The target was a TfoX C-terminal domain-containing protein. Its binding site was a mostly helical surface where exposed hydrophobic side chains lay among charged ones, and the binder was a helical minibinder of 94 residues.

Target sequence: MSTLSDLPNIGNVLAKLLVDAGVDTPEALRKMGSKEAFIRLKMRDDTCCLHKLYALQGAVEGIRYTYLSKEMNQELKDFFNAL

Starting binder sequence: SSALLRALMRRYVGDDVDEELYERLAAILREAGLSDVSDEETEKEVLKQDSTILAKIRYVNSTGMDSSEKRAARAAIVLIAHHRAQRIVRARQQ

A model of the two together, with the target as the first chain:
């Protein structure tokens, strides 16, 4: 059974934060998407940075966040800046 | 409570928050563990954030996000403001 820390960009610390926020599995994260998962993290820690949002999206796509498209980066930045 | 969140969503977002999204957001709020704080005091604290909430919603509306993403972003703004208000009220009780 795969765990969250098997996904790219998600280490043990972020995996624990996700589980504590109700995002238990890679399947749950993929279904939920990066934005809802990020909302759950931000509810528990108002200081969540944009970096975590990029990490979550990369995990959903199965890639290192540094390879996210420019269009996706801008979309995530716009979402983050609204919060 | 669920009732306060619904009232705040109607106030700031209007009728375009579907019931499934609302129930998911309500669950997130309940999981945050602050359901025992006064709804009346929480609402007062949210309303102190009114100009900030409206500015954030205007920002969302100005972006190129599609309509479902805008809907989710506007709802998230309200949810976060609601939870921040609960934290302020909780701090007064301690």
């Amino acid at each position: 059974m795969s765990t969250l820390s098997d996904l790219p960009n998600i280490g043990n610390v972020l995996a624990k934060l996700l589980v504590d926020a109700g995002v238990d599995t890679p399947e749950a994260l993929r279904k939920m998407g990066s934005k809802e998962a990020f909302i759950r993290l931000k509810m528990r820690d108002d200081t969540c940075c944009l970096h975590k949002l990029y990490a979550l999206q990369g995990a959903v796509e199965g890639i290192r966040y540094t390879y996210l498209s420019k269009e996706m980066n801008q979309e995530l930045k716009d979402f983050f800046n609204a919060l | 409570s669920s009732a306060l969140l619904r009232a705040l969503m109607r106030r700031y977002v209007g009728d375009d928050v579907d019931e499934e999204l609302y129930e998911r957001l309500a669950a997130i709020l309940r999981e945050a563990g602050l359901s025992d704080v006064s709804d009346e005091e929480t609402e007062k604290e949210v309303l102190k954030q009114d100009s900030t909430i409206l500015a954030k919603i205007r920002y969302v509306n100005s972006t190129g996000m599609d309509s479902s993403e805008k809907r989710a972003a506007r709802a998230a703004i309200v949810l976060i403001a609601h939870h921040r208000a609960q934290r302020i009220v909780r701090a007064r009780q301690q």

Every structure and binding outcome here was a prediction, with no experiment behind it.

In the starting design, binder helix 4 lay across target Ile39, Lys42, Met43, Phe79, Ala82 and Leu83, flanked by salt bridges to target Lys35 and Asp46. Helix 2 paired with the charges of target Glu36 and Arg40, while helix 3 met the end of the target chain. This design was the first running best, and each mutant was built on the running best of the moment.

## Mutant 1: Lys56Met + Glu69Tyr

With Lys56Met + Glu69Tyr, predicted binding got far worse. Binder Lys56, in helix 3, had rested against target Ala82 and hydrogen-bonded to the backbone of target Leu83. Binder Glu69, in helix 4, had formed a salt bridge with target Lys35. Both charges were removed together and the mutant could not be placed reliably, so this pair alone could not assign the blame.

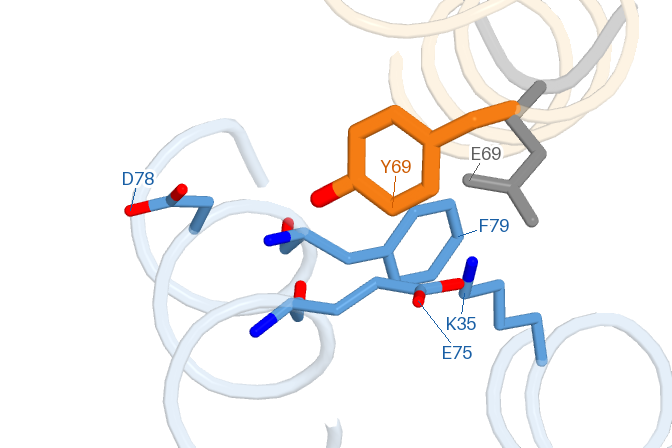
Glu69Tyr laid onto the earlier design's pose, with the old side chain gray, the new one orange, and target Lys35, Glu75, Asp78 and Phe79 blue. Each close-up shows one of several predicted models, with close polar atoms joined by dashes; a bond that most other predictions lack is treated as absent in the text.

## Mutant 2: Leu79Gln

Set against the running best, Leu79Gln was far inferior in predicted binding. Binder Leu79, in helix 4, had lain against target Met43, and with glutamine no dependable binding geometry emerged. A polar amide was probably a poor partner for the hydrophobic methionine.

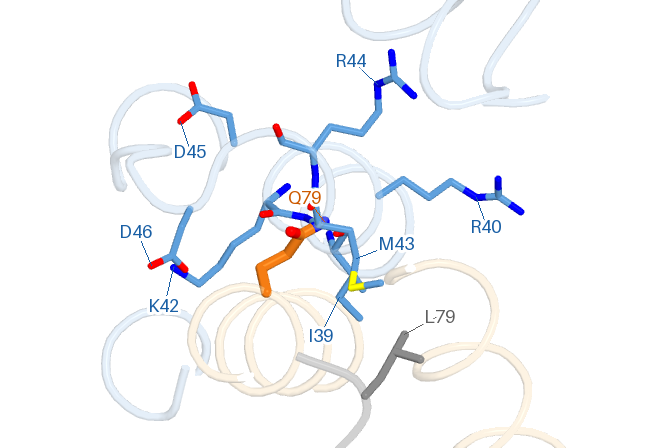
Leu79Gln overlaid on the earlier pose, near target Ile39, Lys42 and Met43.

## Mutant 3: His83Leu

Per the model, binding moved downward after His83Leu. Binder His83, in helix 4, had both touched target Met43 and hydrogen-bonded to its backbone. Leucine kept the packing but could not make the bond, a likely reason for the decline. Binder Arg87 picked up a bond to that backbone, evidently without making up the difference, and binder Arg84 came near the like charge of target Lys42.

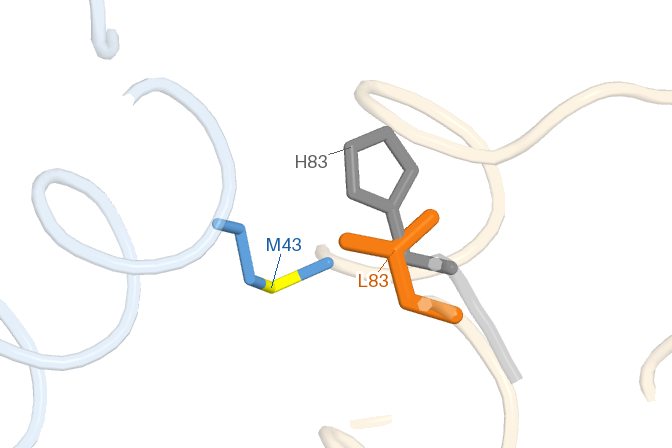
His83Leu beside target Met43.

## Mutant 4: Lys56Met

Lys56Met alone was a large loss for predicted binding. No trustworthy pose was found, so this mutation sufficed to produce a drop like that of mutant 1. Methionine resembles lysine in length but lacks its charged amino group, which suggested that the bond to the target Leu83 backbone mattered.

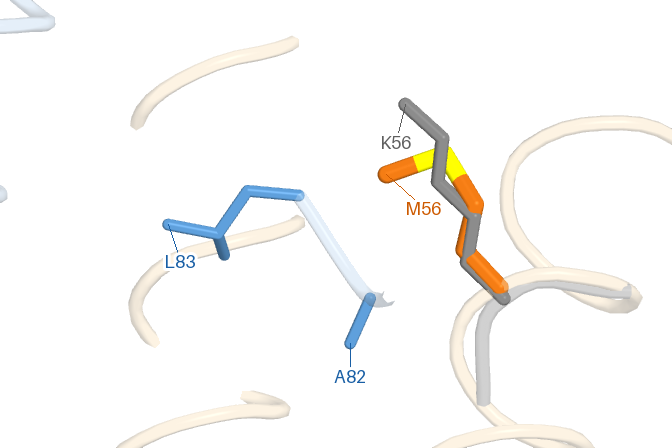
Lys56Met superimposed on the earlier pose, with target Ala82 and Leu83.

## Mutant 5: Lys56Leu

The modelled interface after Lys56Leu was much less stable. Leucine might in principle have packed against target Ala82 as lysine had, but its side chain offered no hydrogen bond to target Leu83. Its actual contacts were unknown, since the binder's placement was uncertain.

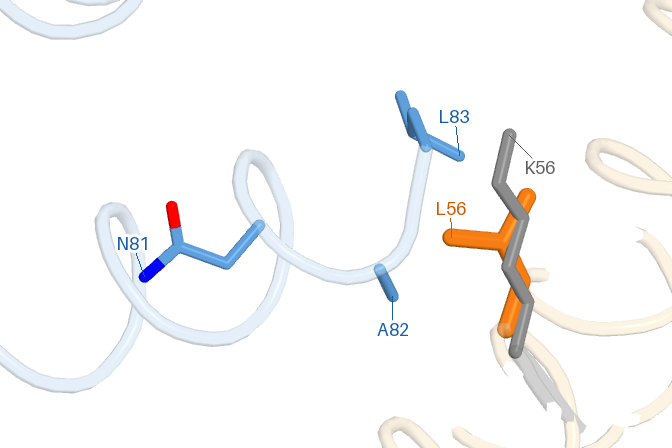
Lys56Leu laid onto the earlier pose, near target Asn81, Ala82 and Leu83.

## Mutant 6: Lys56Phe

Lys56Phe was predicted to bind far more loosely than the running best. Again the complex had no reliable arrangement. Target Leu83 ended the chain as modelled, so its terminal carboxylate may have favored lysine's positive charge, for which an aromatic ring was no substitute.

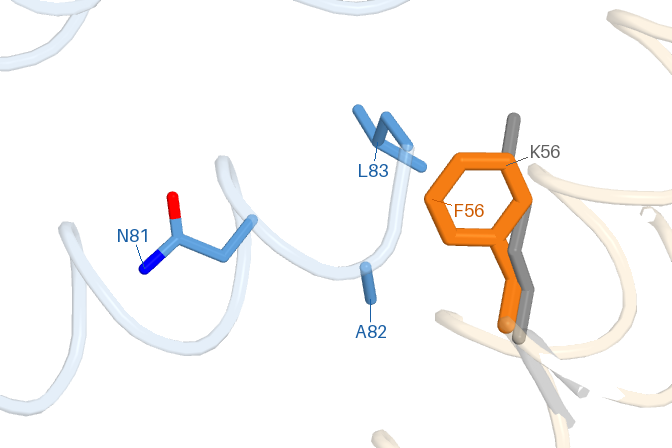
Lys56Phe overlaid on the earlier pose, with target Asn81, Ala82 and Leu83.

## Mutant 7: Leu29Tyr

When it came to Leu29Tyr, computed binding got much worse. Binder Leu29, in helix 2, had only grazed target Met43, whereas tyrosine packed against it. However, binder His83 lost its packing on that methionine, binder Glu31 its salt bridge to target Arg40, and binder Lys56 its contact with target Ala82. The rigid ring seemed to gain its contact by disturbing the surrounding fit.

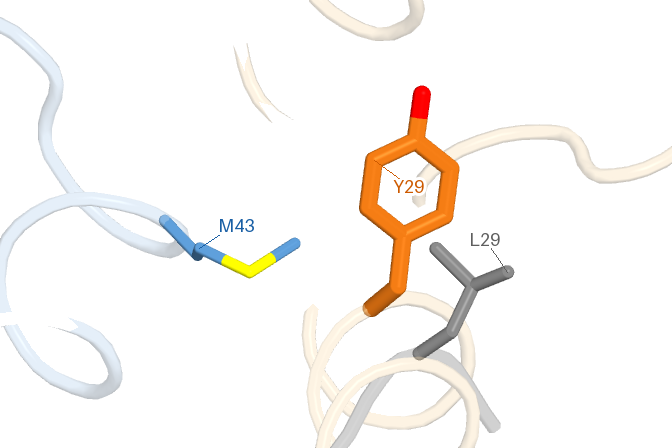
Leu29Tyr next to target Met43.

## Mutant 8: Glu69Thr

Compared with the running best, Glu69Thr was superior in predicted binding. The glutamate had paired with target Lys35 but also sat close to the negative charge of target Glu75. The small, neutral threonine packed on target Phe79 instead. Relief of repulsion plausibly outweighed the lost salt bridge, along with lost contacts from binder Tyr59 to target Asp78 and from binder Lys56 to target Ala82. The mutation was carried forward.

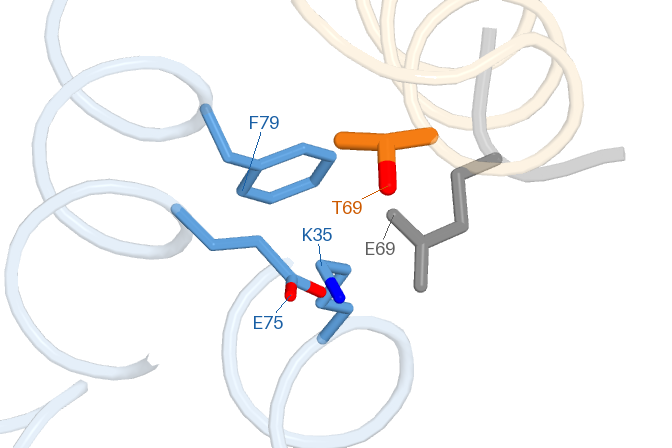
Glu69Thr among target Lys35, Glu75 and Phe79.

## Mutant 9: Leu29His + Lys56Ile

Modelled binding fell steeply after Leu29His + Lys56Ile. The pair replaced a leucine that skimmed target Met43 and the lysine bonded to target Leu83, leaving no credible pose. Earlier mutants made the missing lysine the likelier cause, although the histidine's effect was not isolated.

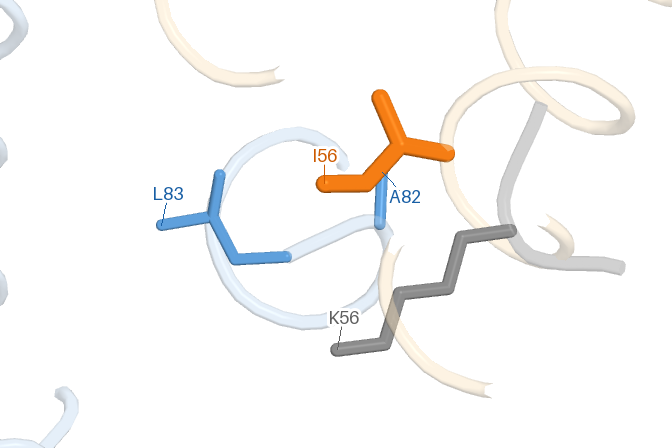
Lys56Ile with target Ala82 and Leu83.

## Mutant 10: Ile80Leu

Ile80Leu was a predicted gain for binding. In binder helix 4, isoleucine had contacted target Lys42 and Leu83, and leucine kept both while also reaching target Met43. Moving the branch one carbon outward apparently fitted this surface better at the same size. In the preceding binder loop, Met65 and the backbone of Asp66 also engaged target Glu75, though binder Arg84 drew near the like charge of target Lys42. This mutant became the running best.

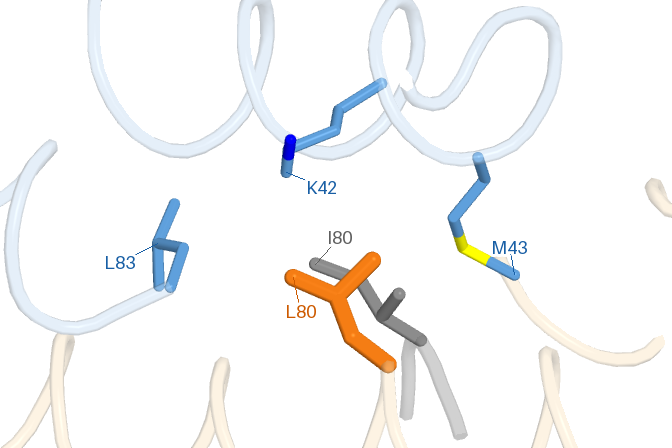
Ile80Leu with target Lys42, Met43 and Leu83.

## Mutant 11: Ala76Gly

After Ala76Gly, the computed interface was about as stable as before. Binder Ala76, in helix 4, had set its methyl group against target Ile39, while glycine only brushed target Ile39 and Leu83. Other contacts slipped too, including the salt bridge from binder Glu31 to target Arg40, so the contacts did not explain the tolerance. Alanine was retained.

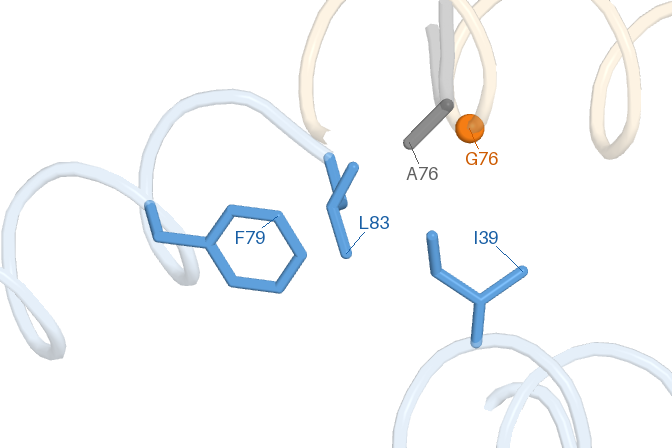
Ala76Gly near target Ile39, Phe79 and Leu83.

## Mutant 12: Ala73Tyr

Ala73Tyr came out far looser than the running best in the prediction. Binder Ala73, in helix 4, had sat against target Phe79. Tyrosine preserved that contact and added a hydrogen bond to target Lys35, but binder Thr63 and Met65 lost their packing on target Asp78, and Met65 also left target Glu75. The large ring probably pushed the binder loop away.

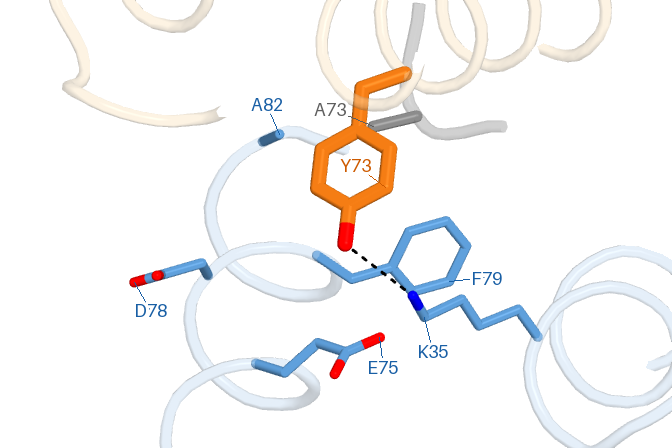
Ala73Tyr amid target Lys35, Glu75, Asp78 and Phe79.

## Mutant 13: Ala73Met

With Ala73Met, predicted binding got far worse. Methionine still touched target Phe79, yet the same loop contacts vanished as with tyrosine. Because a flexible chain and a rigid ring had the same effect, size was the likely problem.

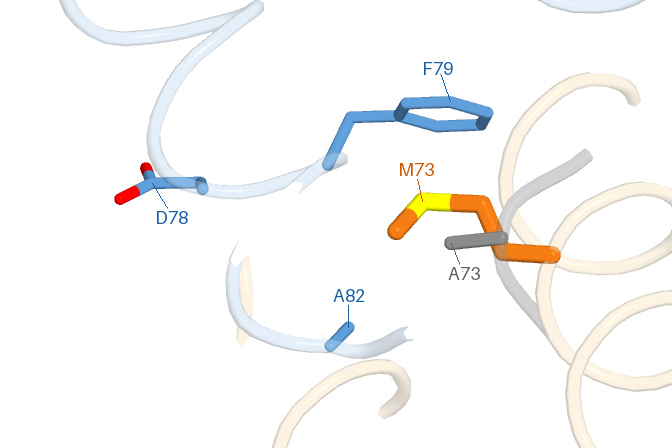
Ala73Met beside target Asp78, Phe79 and Ala82.

## Mutant 14: Lys56Trp

Weighed against the running best, Lys56Trp was greatly inferior in modelled binding. Tryptophan lay on target Ala82 but gave up the hydrogen bond to target Leu83, and the backbone bond from binder Asp66 to target Glu75 also disappeared. Packing seemed unable to replace lysine's polar contact.

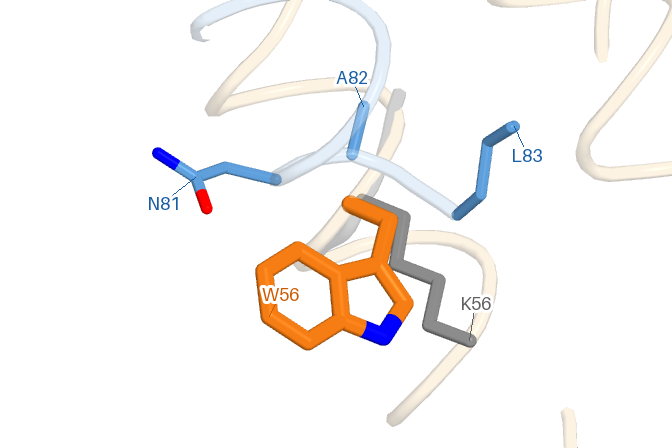
Lys56Trp with target Asn81, Ala82 and Leu83.

## Mutant 15: Thr69Asn

According to the model, Thr69Asn moved binding neither up nor down. In the running best, binder Thr69 touched target Lys35, Glu75 and Phe79 and hydrogen-bonded to that glutamate. Asparagine packed less widely but bonded to both target Lys35 and Glu75. Binder Tyr59 regained target Asp78, while binder Asp66 lost both its bond to target Glu75 and its closeness to that like charge. These exchanges appeared to cancel, and threonine stayed.

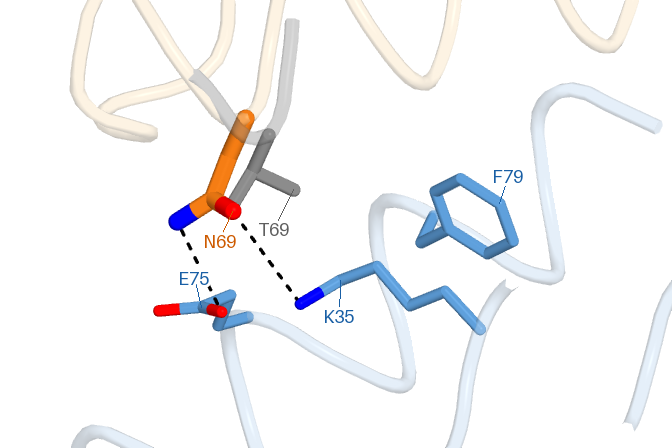
Thr69Asn among target Lys35, Glu75 and Phe79.

## Mutant 16: Asp66Ser + Ala72Leu

Asp66Ser + Ala72Leu was a gain for computed binding. In the binder loop, serine kept the backbone hydrogen bond to target Glu75 while removing a negative charge beside it. In helix 4, binder Ala72 had scarcely reached target Phe79, whereas leucine spread across target Lys35, Glu36, Ile39 and Phe79. Binder Ile28 lost its contact with target Glu36. Reduced repulsion, fuller packing or both could have explained the gain, and the two mutations were carried forward together.

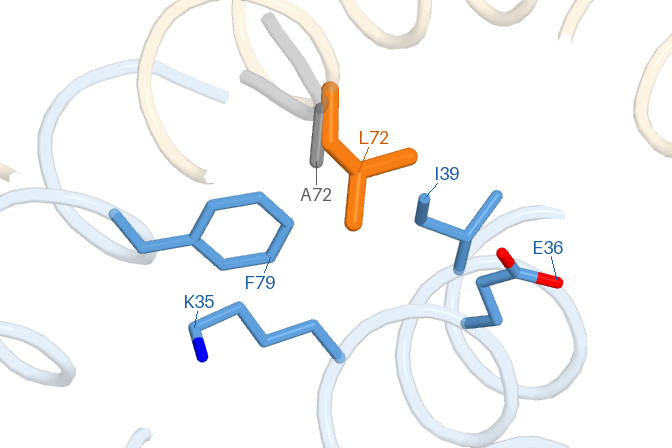
Ala72Leu with target Lys35, Glu36, Ile39 and Phe79.

## Mutant 17: Gln49His + Thr69Ser

The interface after Gln49His + Thr69Ser was predicted to be about as stable as before. Binder position 49, in helix 3, made no lasting target contact with either residue. Serine at binder position 69 kept the hydrogen bond to target Glu75, no longer packed on it, and added a bond to target Lys35. A small, neutral polar group seemed sufficient there. Neither mutation was kept.

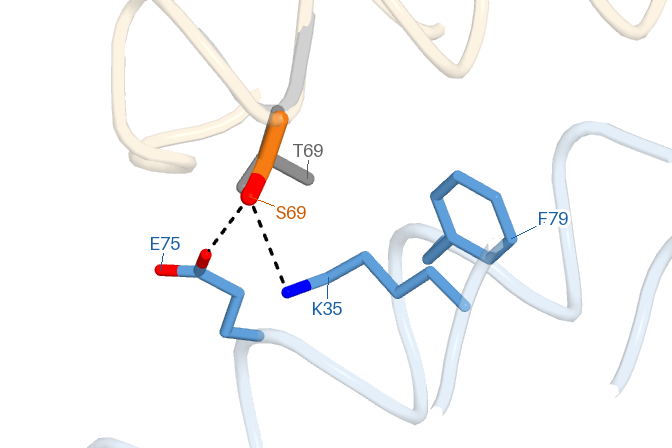
Thr69Ser near target Lys35, Glu75 and Phe79.

## Mutant 18: Thr63Ser

Thr63Ser was essentially indistinguishable from the running best in predicted binding. Binder Thr63, in the loop, had leaned on target Asp78, while serine made no persistent contact. Binder Lys56 gained packing on target Leu83, so the loss was probably minor or offset. Threonine remained.

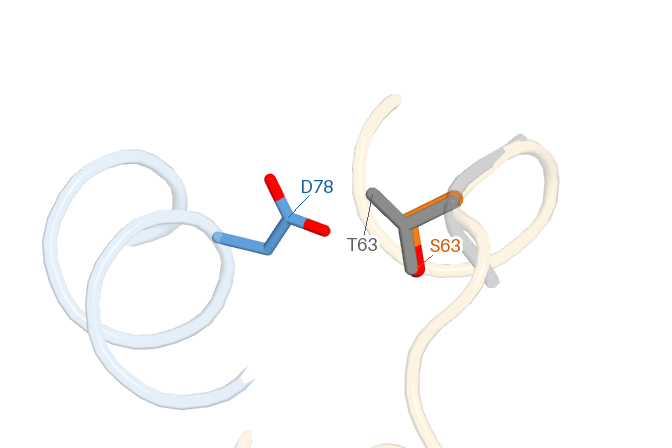
Thr63Ser beside target Asp78.

## Mutant 19: Leu29Lys + Leu80Phe

As for Leu29Lys + Leu80Phe, modelled binding stayed about where it was. Lysine packed against target Met43, which binder Leu29 had hardly met, perhaps flexing where tyrosine could not. Phenylalanine retained the contacts of binder Leu80 and added target Ile39. The extra contacts brought no net benefit, though opposing effects could not be excluded, and the pair was not adopted.

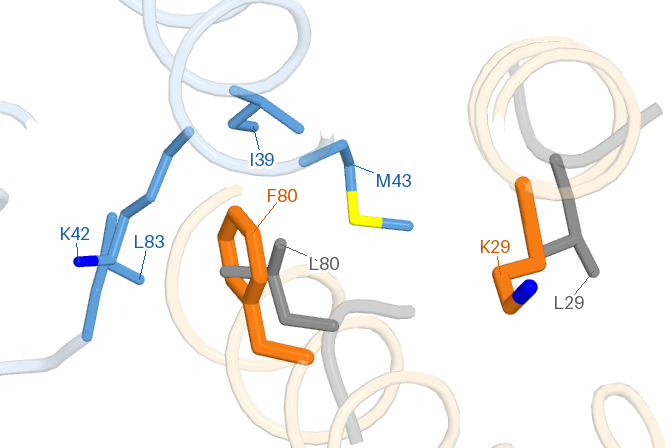
Leu29Lys + Leu80Phe with target Ile39, Lys42, Met43 and Leu83.

## The final design and the target's preferences

The overall best was mutant 16, which carried Asp66Ser + Glu69Thr + Ala72Leu + Ile80Leu. It was predicted to bind far better than the starting design, through a confidently modelled interface.

Final binder sequence: SSALLRALMRRYVGDDVDEELYERLAAILREAGLSDVSDEETEKEVLKQDSTILAKIRYVNSTGMSSSTKRLARAAIVLLAHHRAQRIVRARQQ

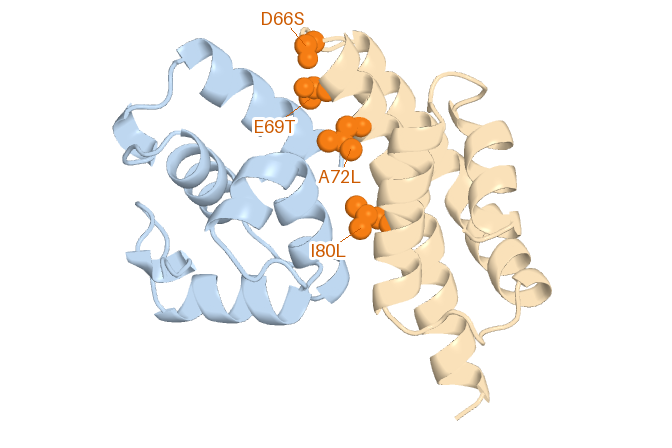
The whole final complex, with the target pale blue, the binder pale orange, and side chains that differ from the start shown as orange spheres.

The predictions favored a hydrophobic face on binder helix 4, sized to fit target Ile39, Met43, Phe79 and Leu83. Leucine served at binder positions 79 and 80, and at 72, where it was tested only alongside Ser66. Binder position 73 favored a small alanine, while 76 accepted alanine or glycine.

Around that face, they favored binder Lys56 reaching the backbone of target Leu83, histidine over leucine at binder position 83, and small, neutral polar residues near target Glu75, such as threonine, asparagine or serine at binder position 69. Binder Arg24, Glu31 and Arg84 formed salt bridges to target Glu36, Arg40 and Asp46, respectively, although no mutant tested them directly. The predictions disfavored negative charge facing target Glu75 and, on the binder, glutamine at 79, bulk at 73, tyrosine at 29 and every hydrophobic replacement tried for Lys56.